# Fitting a minibinder to a tetratricopeptide repeat protein from Orientia tsutsugamushi

The only tryptophan in this target, a tetratricopeptide repeat protein from Orientia tsutsugamushi, sits on a helix near its N-terminus, just past a run of hydrophobic side chains. An 89-residue minibinder was modelled against that stretch and altered a few residues at a time, with each trial compared with the best design so far, here called the working design. All structures and effects on binding below were computed, and none was measured.

Target sequence: MYAFYSLLSIFSLILNWRYYNKGICLSKLEQYKEAIESFDLAIKYKPNHANAYCNKGVCLYKLGQHQEVIVNFDLAIKYDPNNGTLYKLINILRQEIAGIKK

Starting binder: MPPSLDDFESPEEAKKFIRAAIYLIERSDLAPAERRERAVLLLEFAVGVFGADGSDLFAFVDATPPDDADASRRVVEEIIKFLRRILSQ

At the start, the binder's first two helices covered the target's Y5, L7, I10, F11, I14, L15 and W17, and the binder's E44 formed a salt bridge with target R18.

## The target's hydrophobic helix

Trial 1 introduced F17Y+L30Y+E44K, which was predicted to bind far less favorably than the starting design. The variant had no reliable placement on the target and was dropped. Binder F17, in helix 1, had rested against target Y5, I10, L13 and I14, while the loop residue L30 had touched target L7. Both changes put hydroxyl groups into greasy surroundings, and E44K set a positive charge facing target R18. Any of the three could have been responsible.

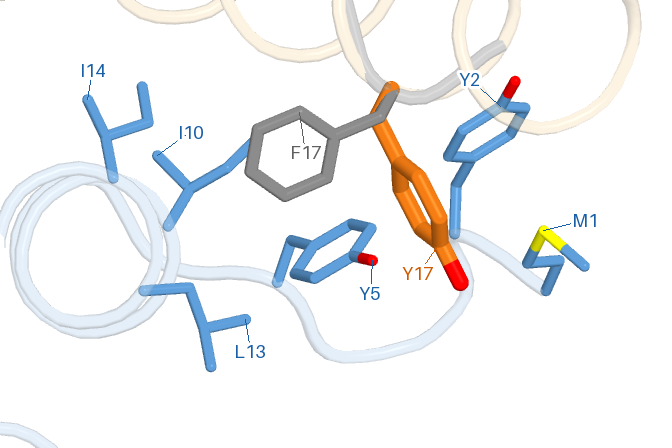
F17Y laid onto the earlier pose near target Y5, I10, L13 and I14, with the old side chain in gray, the new one in orange and target residues in blue. Throughout, dashed lines are the polar contacts of just the one model drawn; some don't hold up in repeat predictions, and the text doesn't count them.

In trial 2, L41S+L42G severely impaired modelled binding. No dependable complex emerged, so the starting design stayed. In the binder's helix 2, L41 had covered target F11 and L15, and L42 had grazed F11 and I14. Serine and glycine offer little nonpolar surface, and glycine tends to destabilize helices, so the pair probably undermined both the contact and its support.

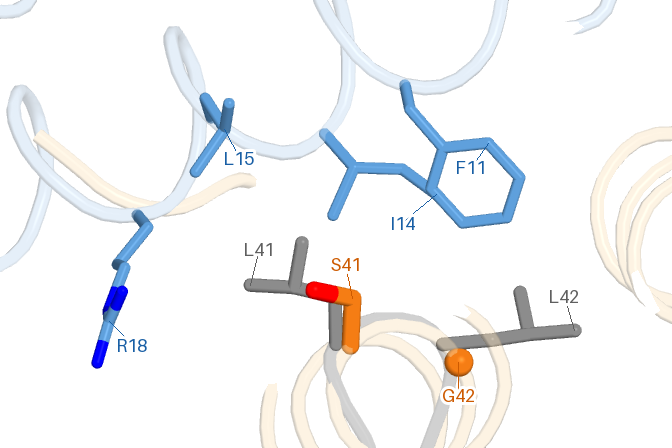
L41S+L42G laid onto the earlier pose beside target F11, I14, L15 and R18.

## The two N-termini and their surroundings

Trial 3 applied A20R+R38K, which was predicted to be beneficial for binding. The binder's A20, in helix 1, had touched only target Y5. Arginine reached into the target's N-terminal loop, hydrogen-bonding to the backbone of Y2, A3 and Y5 and lying against Y2, A3 and I10. Loops often leave carbonyl oxygens free, and a guanidinium group can engage several at once. In helix 2, K38 kept the old contact with target F11, and the pose shifted so that binder L42 also met F11. The arginine seemed the likelier source of the gain, though it was not tested alone. Both changes entered the working design.

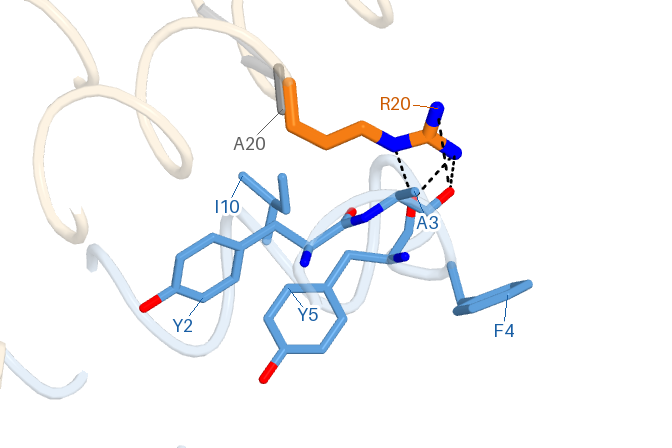
A20R beside target Y2, A3, F4, Y5 and I10.

Computationally, the binder carrying P2L+D6Y in trial 4 bound comparably to the working design. Neither position in the binder's N-terminal tail had made a lasting contact. L2 still made none, while Y6 hydrogen-bonded to target N16 and leaned on N16 and W17. These additions brought no evident gain, perhaps because pinning a flexible tail has its own cost. Neither change was kept.

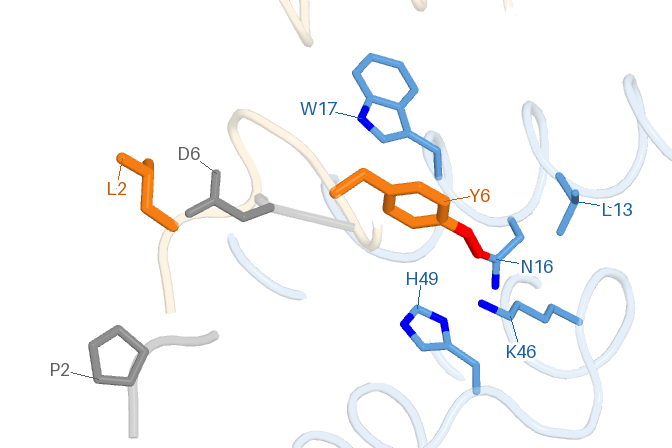
P2L+D6Y with target L13, N16, W17, K46 and H49.

Trial 5 tried L24K+F45I, which greatly weakened predicted binding. The variant found no convincing pose and was discarded. Binder L24, in helix 1, had sat against target S6, L7 and I10, an awkward place for a charge. F45, in helix 2, had spanned target I14 and W17, which a shorter, branched isoleucine might not manage.

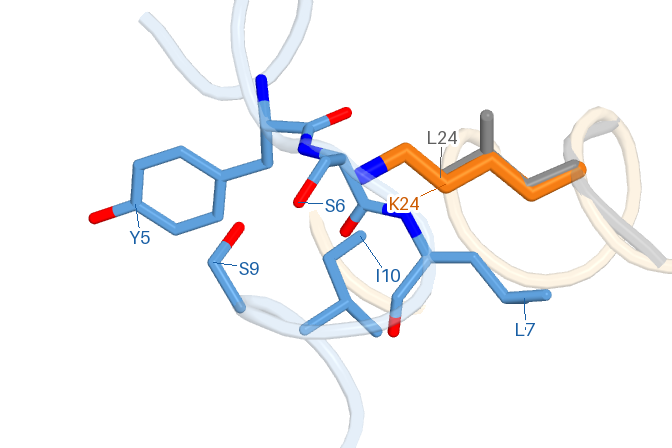
L24K laid onto the earlier pose near target S6, L7 and I10.

In trial 6, M1G+E13K was predicted to be neutral. The binder's first residue made no persistent contact either way, and K13, in helix 1, lost the faint touch that glutamate had made with target Y2. Elsewhere, binder L5 picked up target W17 and Y20, while L42 slipped off target F11. A tolerated charge reversal suggested that position 13 contributed little in this pose. The working design was unchanged.

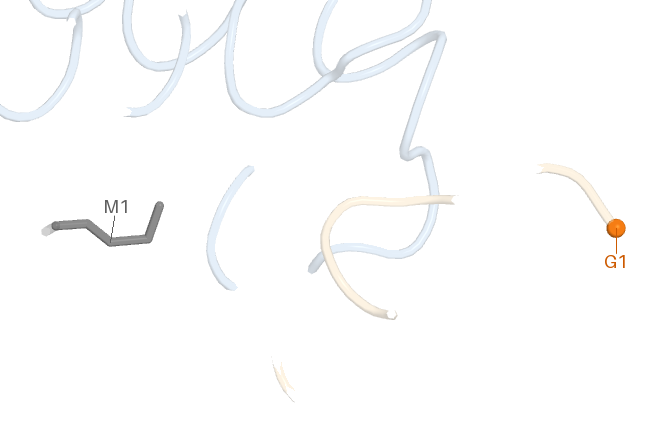
M1G, with the old binder laid onto the new pose and no target residue near enough to draw.

## Around the target's aromatic side chains

With F8N+I25Y+L30R in trial 7, computed binding was much poorer than for the working design. No trustworthy complex formed, and the changes were rejected. The binder's F8 had touched target Y2, I25 in helix 1 had touched F11, and L30 had touched L7. All three nonpolar contacts were handed to more polar residues, and tyrosine may also have been too bulky beside F11.

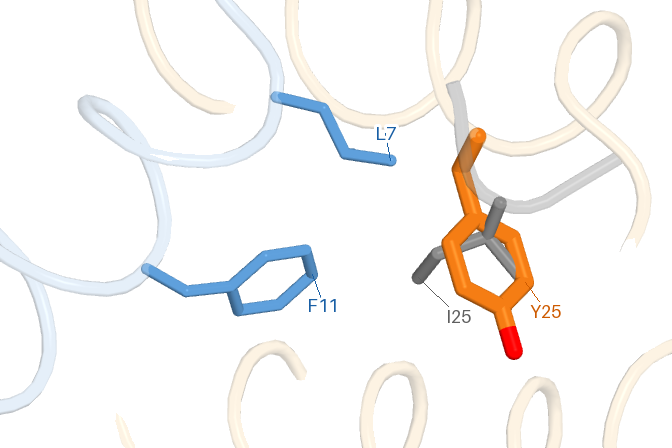
I25Y with target L7 and F11.

Trial 8 introduced K16A+F17I+F58A, which improved predicted binding. In binder helix 1, A16 still touched target Y2, as lysine had. I17 gave up target Y5 but kept Y2, I10, L13 and I14. Position 58, in helix 3, had no regular target contact before or after. Meanwhile, binder E13 gained a hydrogen bond to target Y2, A21 reached F11, and F8 settled on W17. Smaller side chains may have let helix 1 seat more snugly, although no single change could be credited. All three joined the working design.

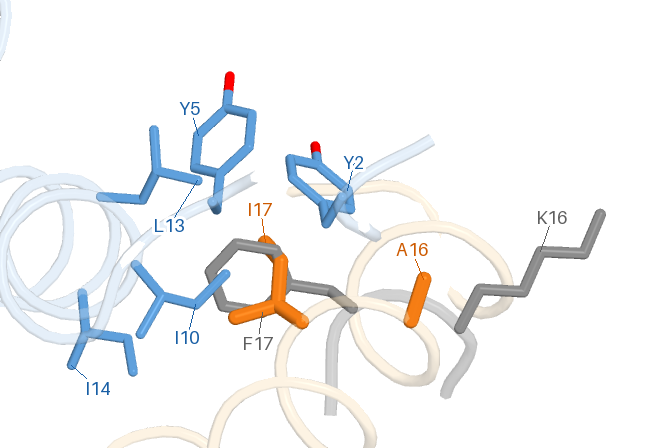
F17I+K16A near target Y2, Y5, I10, L13 and I14.

F8Y+F45N, in trial 9, was predicted to be highly detrimental. Binder Y8 stayed on target W17 much as phenylalanine had, but N45 kept only I14 and lost W17. Binder V49 also lost the tryptophan, and a new contact with it from I17 did not compensate. A small amide is a poor substitute for a ring against an indole, so F45N was a natural suspect, though F8Y could have contributed. Both were dropped.

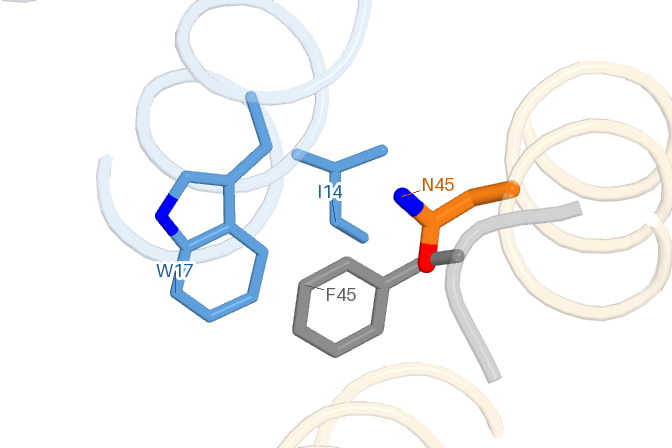
F45N beside target I14 and W17.

The model had L30K+E44R, in trial 10, binding far less favorably than the working design. It gave no credible pose and was not retained. Binder E44 had both lain against target R18 and formed a salt bridge with it, so arginine presumably turned attraction into repulsion. Lysine also replaced the leucine that met target L7. As in trial 1, positions 30 and 44 changed together, leaving their effects entangled.

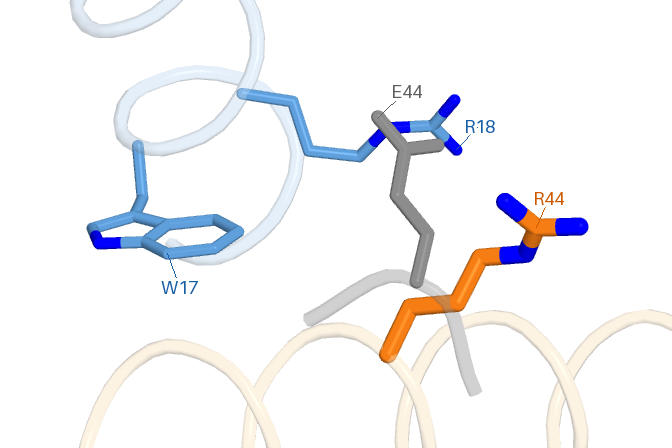
E44R near target W17 and R18.

In trial 11, F8Y+L42H sharply impaired predicted binding. The binder could not be placed with any certainty, and the working design stood. Its F8 had touched target W17, and its L42 had touched F11. A polar histidine ring plausibly fitted badly in the leucine's place. However, F8Y had now appeared in two heavy losses and could not be cleared.

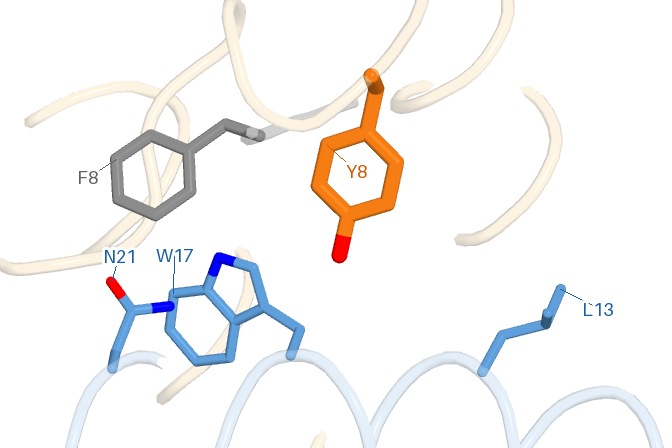
F8Y laid onto the earlier pose near target L13, W17 and N21.

## Target Y2 and the neighboring helix face

Trial 12 applied R20M+L41Y+V49I, which was predicted to be very harmful to binding. Binder M20 touched target Y2, Y5 and I10 but could not replace arginine's hydrogen bonds to the backbone of A3 and Y5. Binder E13 and A16 lost target Y2 as well. Y41 kept F11, L15 and R18 but lost I14, while I49 touched W17 as valine had. Together with trial 3, this pointed to R20 as an anchor on the loop, though the tyrosine may have shared the blame. Nothing was carried forward.

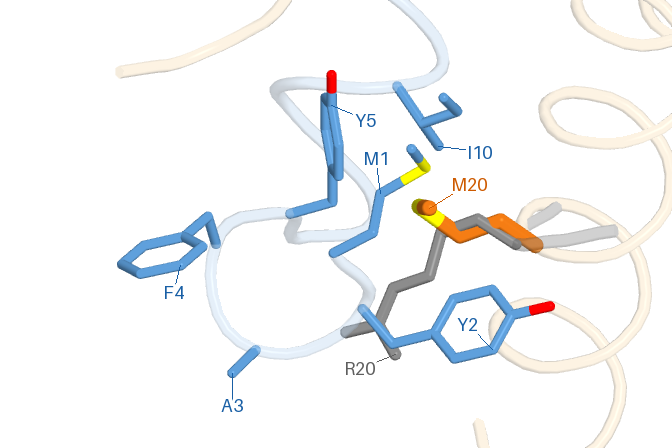
R20M beside target Y2, A3, F4, Y5 and I10.

Computationally, I17G+K38M in trial 13 bound far worse than the working design. Binder I17 had filled the space among target Y2, I10, L13 and I14, whereas glycine only brushed I10. The pose moved, with binder F8 leaving W17 and both E13 and A16 losing their packing against Y2. Since M38 still met target F11, a cavity and a looser helix at position 17 seemed the likelier cause. The pair was rejected.

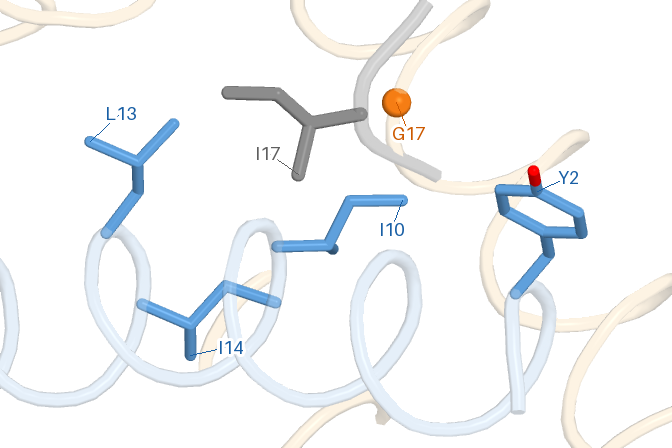
I17G with target Y2, I10, L13 and I14.

In trial 14, E13M+V49F had no appreciable effect on modelled binding. Binder M13 traded the hydrogen bond and packing with target Y2 for a contact with target M1. F49, despite its size, only skimmed W17, and binder L41 lost I14. The hydrogen bond therefore looked dispensable, and extra bulk at position 49 appeared to buy nothing. Neither change was adopted.

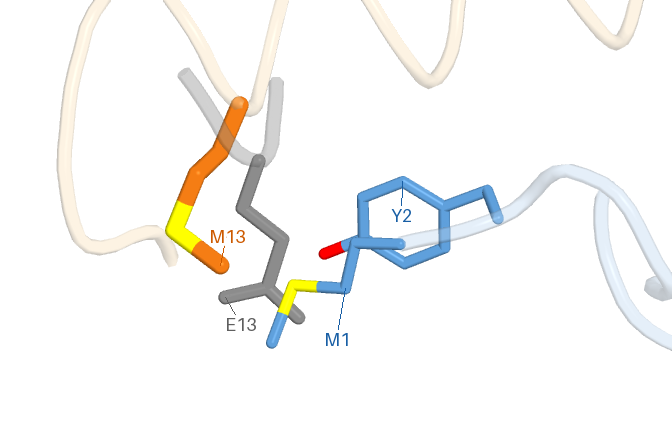
E13M near target M1 and Y2.

Trial 15 tested E13D+I17F, which was predicted to be detrimental, though less drastically than the earlier losses. Binder D13 kept its hydrogen bond to target Y2, and F17 touched the same residues as isoleucine. The losses lay elsewhere, as binder A21 left target I10 and F11 and F8 left W17. This partly reversed trial 8, consistent with the larger ring holding helix 1 away from the target. Aspartate's weaker helix preference might also have mattered. The working design kept E13 and I17.

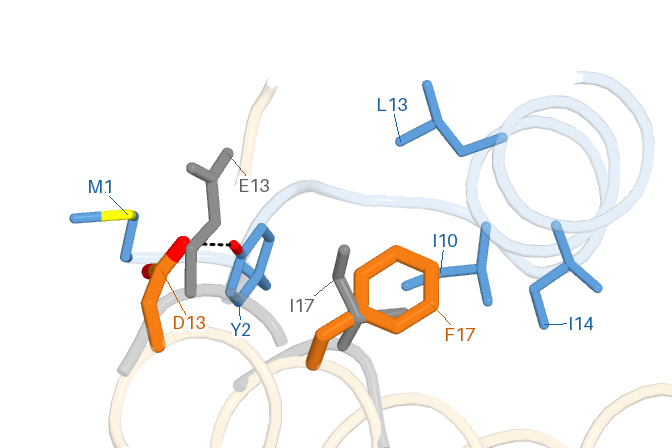
I17F+E13D near target M1, Y2, I10, L13 and I14.

For trial 16, the binder carrying A16G+L42Y was expected to bind much more weakly than the working design. It lacked a believable pose and was set aside. Glycine removed the methyl group that touched target Y2 and may have loosened helix 1, while tyrosine probably crowded target F11. Glycine, histidine and tyrosine at position 42 had all accompanied large predicted losses, though never as lone changes.

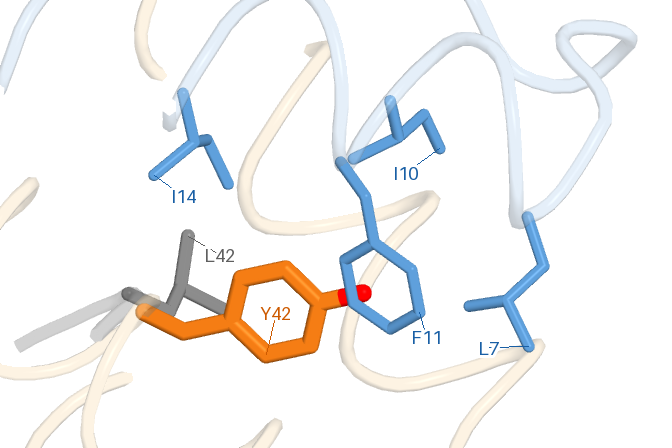
L42Y with target L7, I10, F11 and I14.

## The binder's tail

In trial 17, P3E+G51P left predicted binding essentially unchanged. Both were binder loop positions with no consistent target contact before or after, which fitted the result. The changes were not kept.

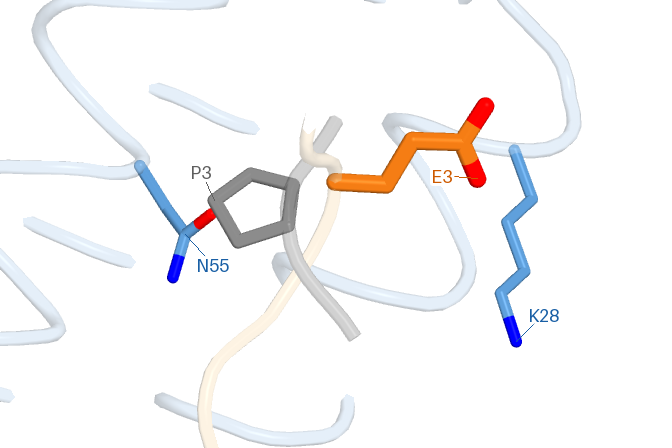
P3E near target K28 and N55, with the old binder laid onto the new pose.

Trial 18 applied P3E+F8M, which was predicted to be beneficial. Binder E3 only grazed target V58, and M8 gave up phenylalanine's contact with W17 without finding a stable replacement. The pose shifted, however, bringing binder M1 onto target Y61 and P2 onto L89, with a backbone hydrogen bond between binder L5 and target Y20. The changed residues' own contacts did not explain the gain. Releasing the tail from W17 may have let it reach these helices, but asparagine at position 8 had belonged to a failed variant, so removing the ring was no guarantee. P3E's earlier neutral showing pointed toward F8M or the combination. Both were kept.

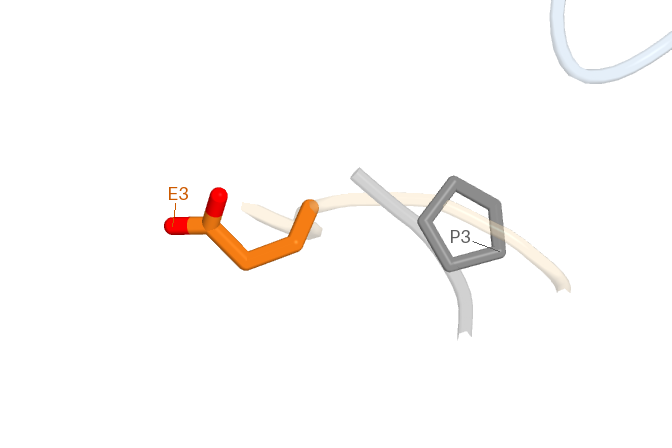
P3E, with the old binder laid onto the new pose and no target residue within drawing range.

## The interface as a whole

The best design overall came from trial 18 and carried P3E+F8M+K16A+F17I+A20R+R38K+F58A. Its interface was modelled with confidence, and its predicted binding was far better than the starting binder's.

Final binder: MPESLDDMESPEEAKAIIRRAIYLIERSDLAPAERREKAVLLLEFAVGVFGADGSDLAAFVDATPPDDADASRRVVEEIIKFLRRILSQ

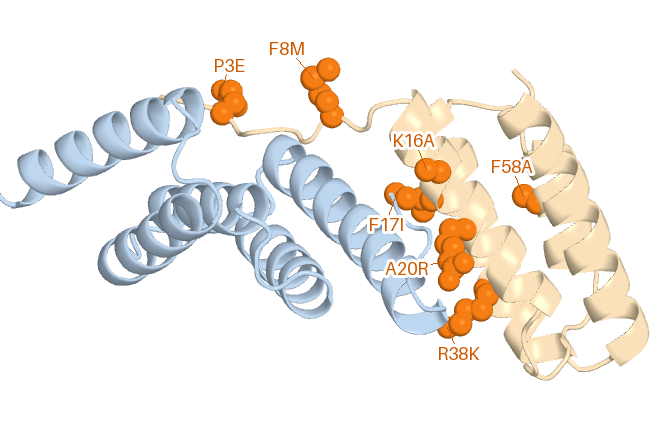
The final complex, with the target in pale blue, the binder in pale orange and side chains that differ from the start as orange spheres.

The predictions favored a close-fitting nonpolar surface over the target's L7, I10, F11, I14, L15 and W17. On the binder, that meant isoleucine at 17 and 25, leucine at 24, 30, 41 and 42, and phenylalanine at 45, with small alanines at 16 and 21. At the edges, they favored arginine at 20 for the target's N-terminal backbone and glutamate at 44 for target R18. In the final model, the binder's tail added nonpolar contacts from M1, P2 and L5 to target Y61, L86, L89, I92 and L93, along with hydrogen bonds from D7 to target H49 and N51.

Most changes were judged in groups, so the cautions apply as patterns. The predictions disfavored glycine in the contacting helices, polar or charged replacements on the hydrophobic face, larger rings at 17, 25, 41 or 42, tyrosine at 8, and a positive charge opposite target R18. Binder positions 13 and 49 appeared more forgiving, and added contacts alone did not ensure better predicted binding.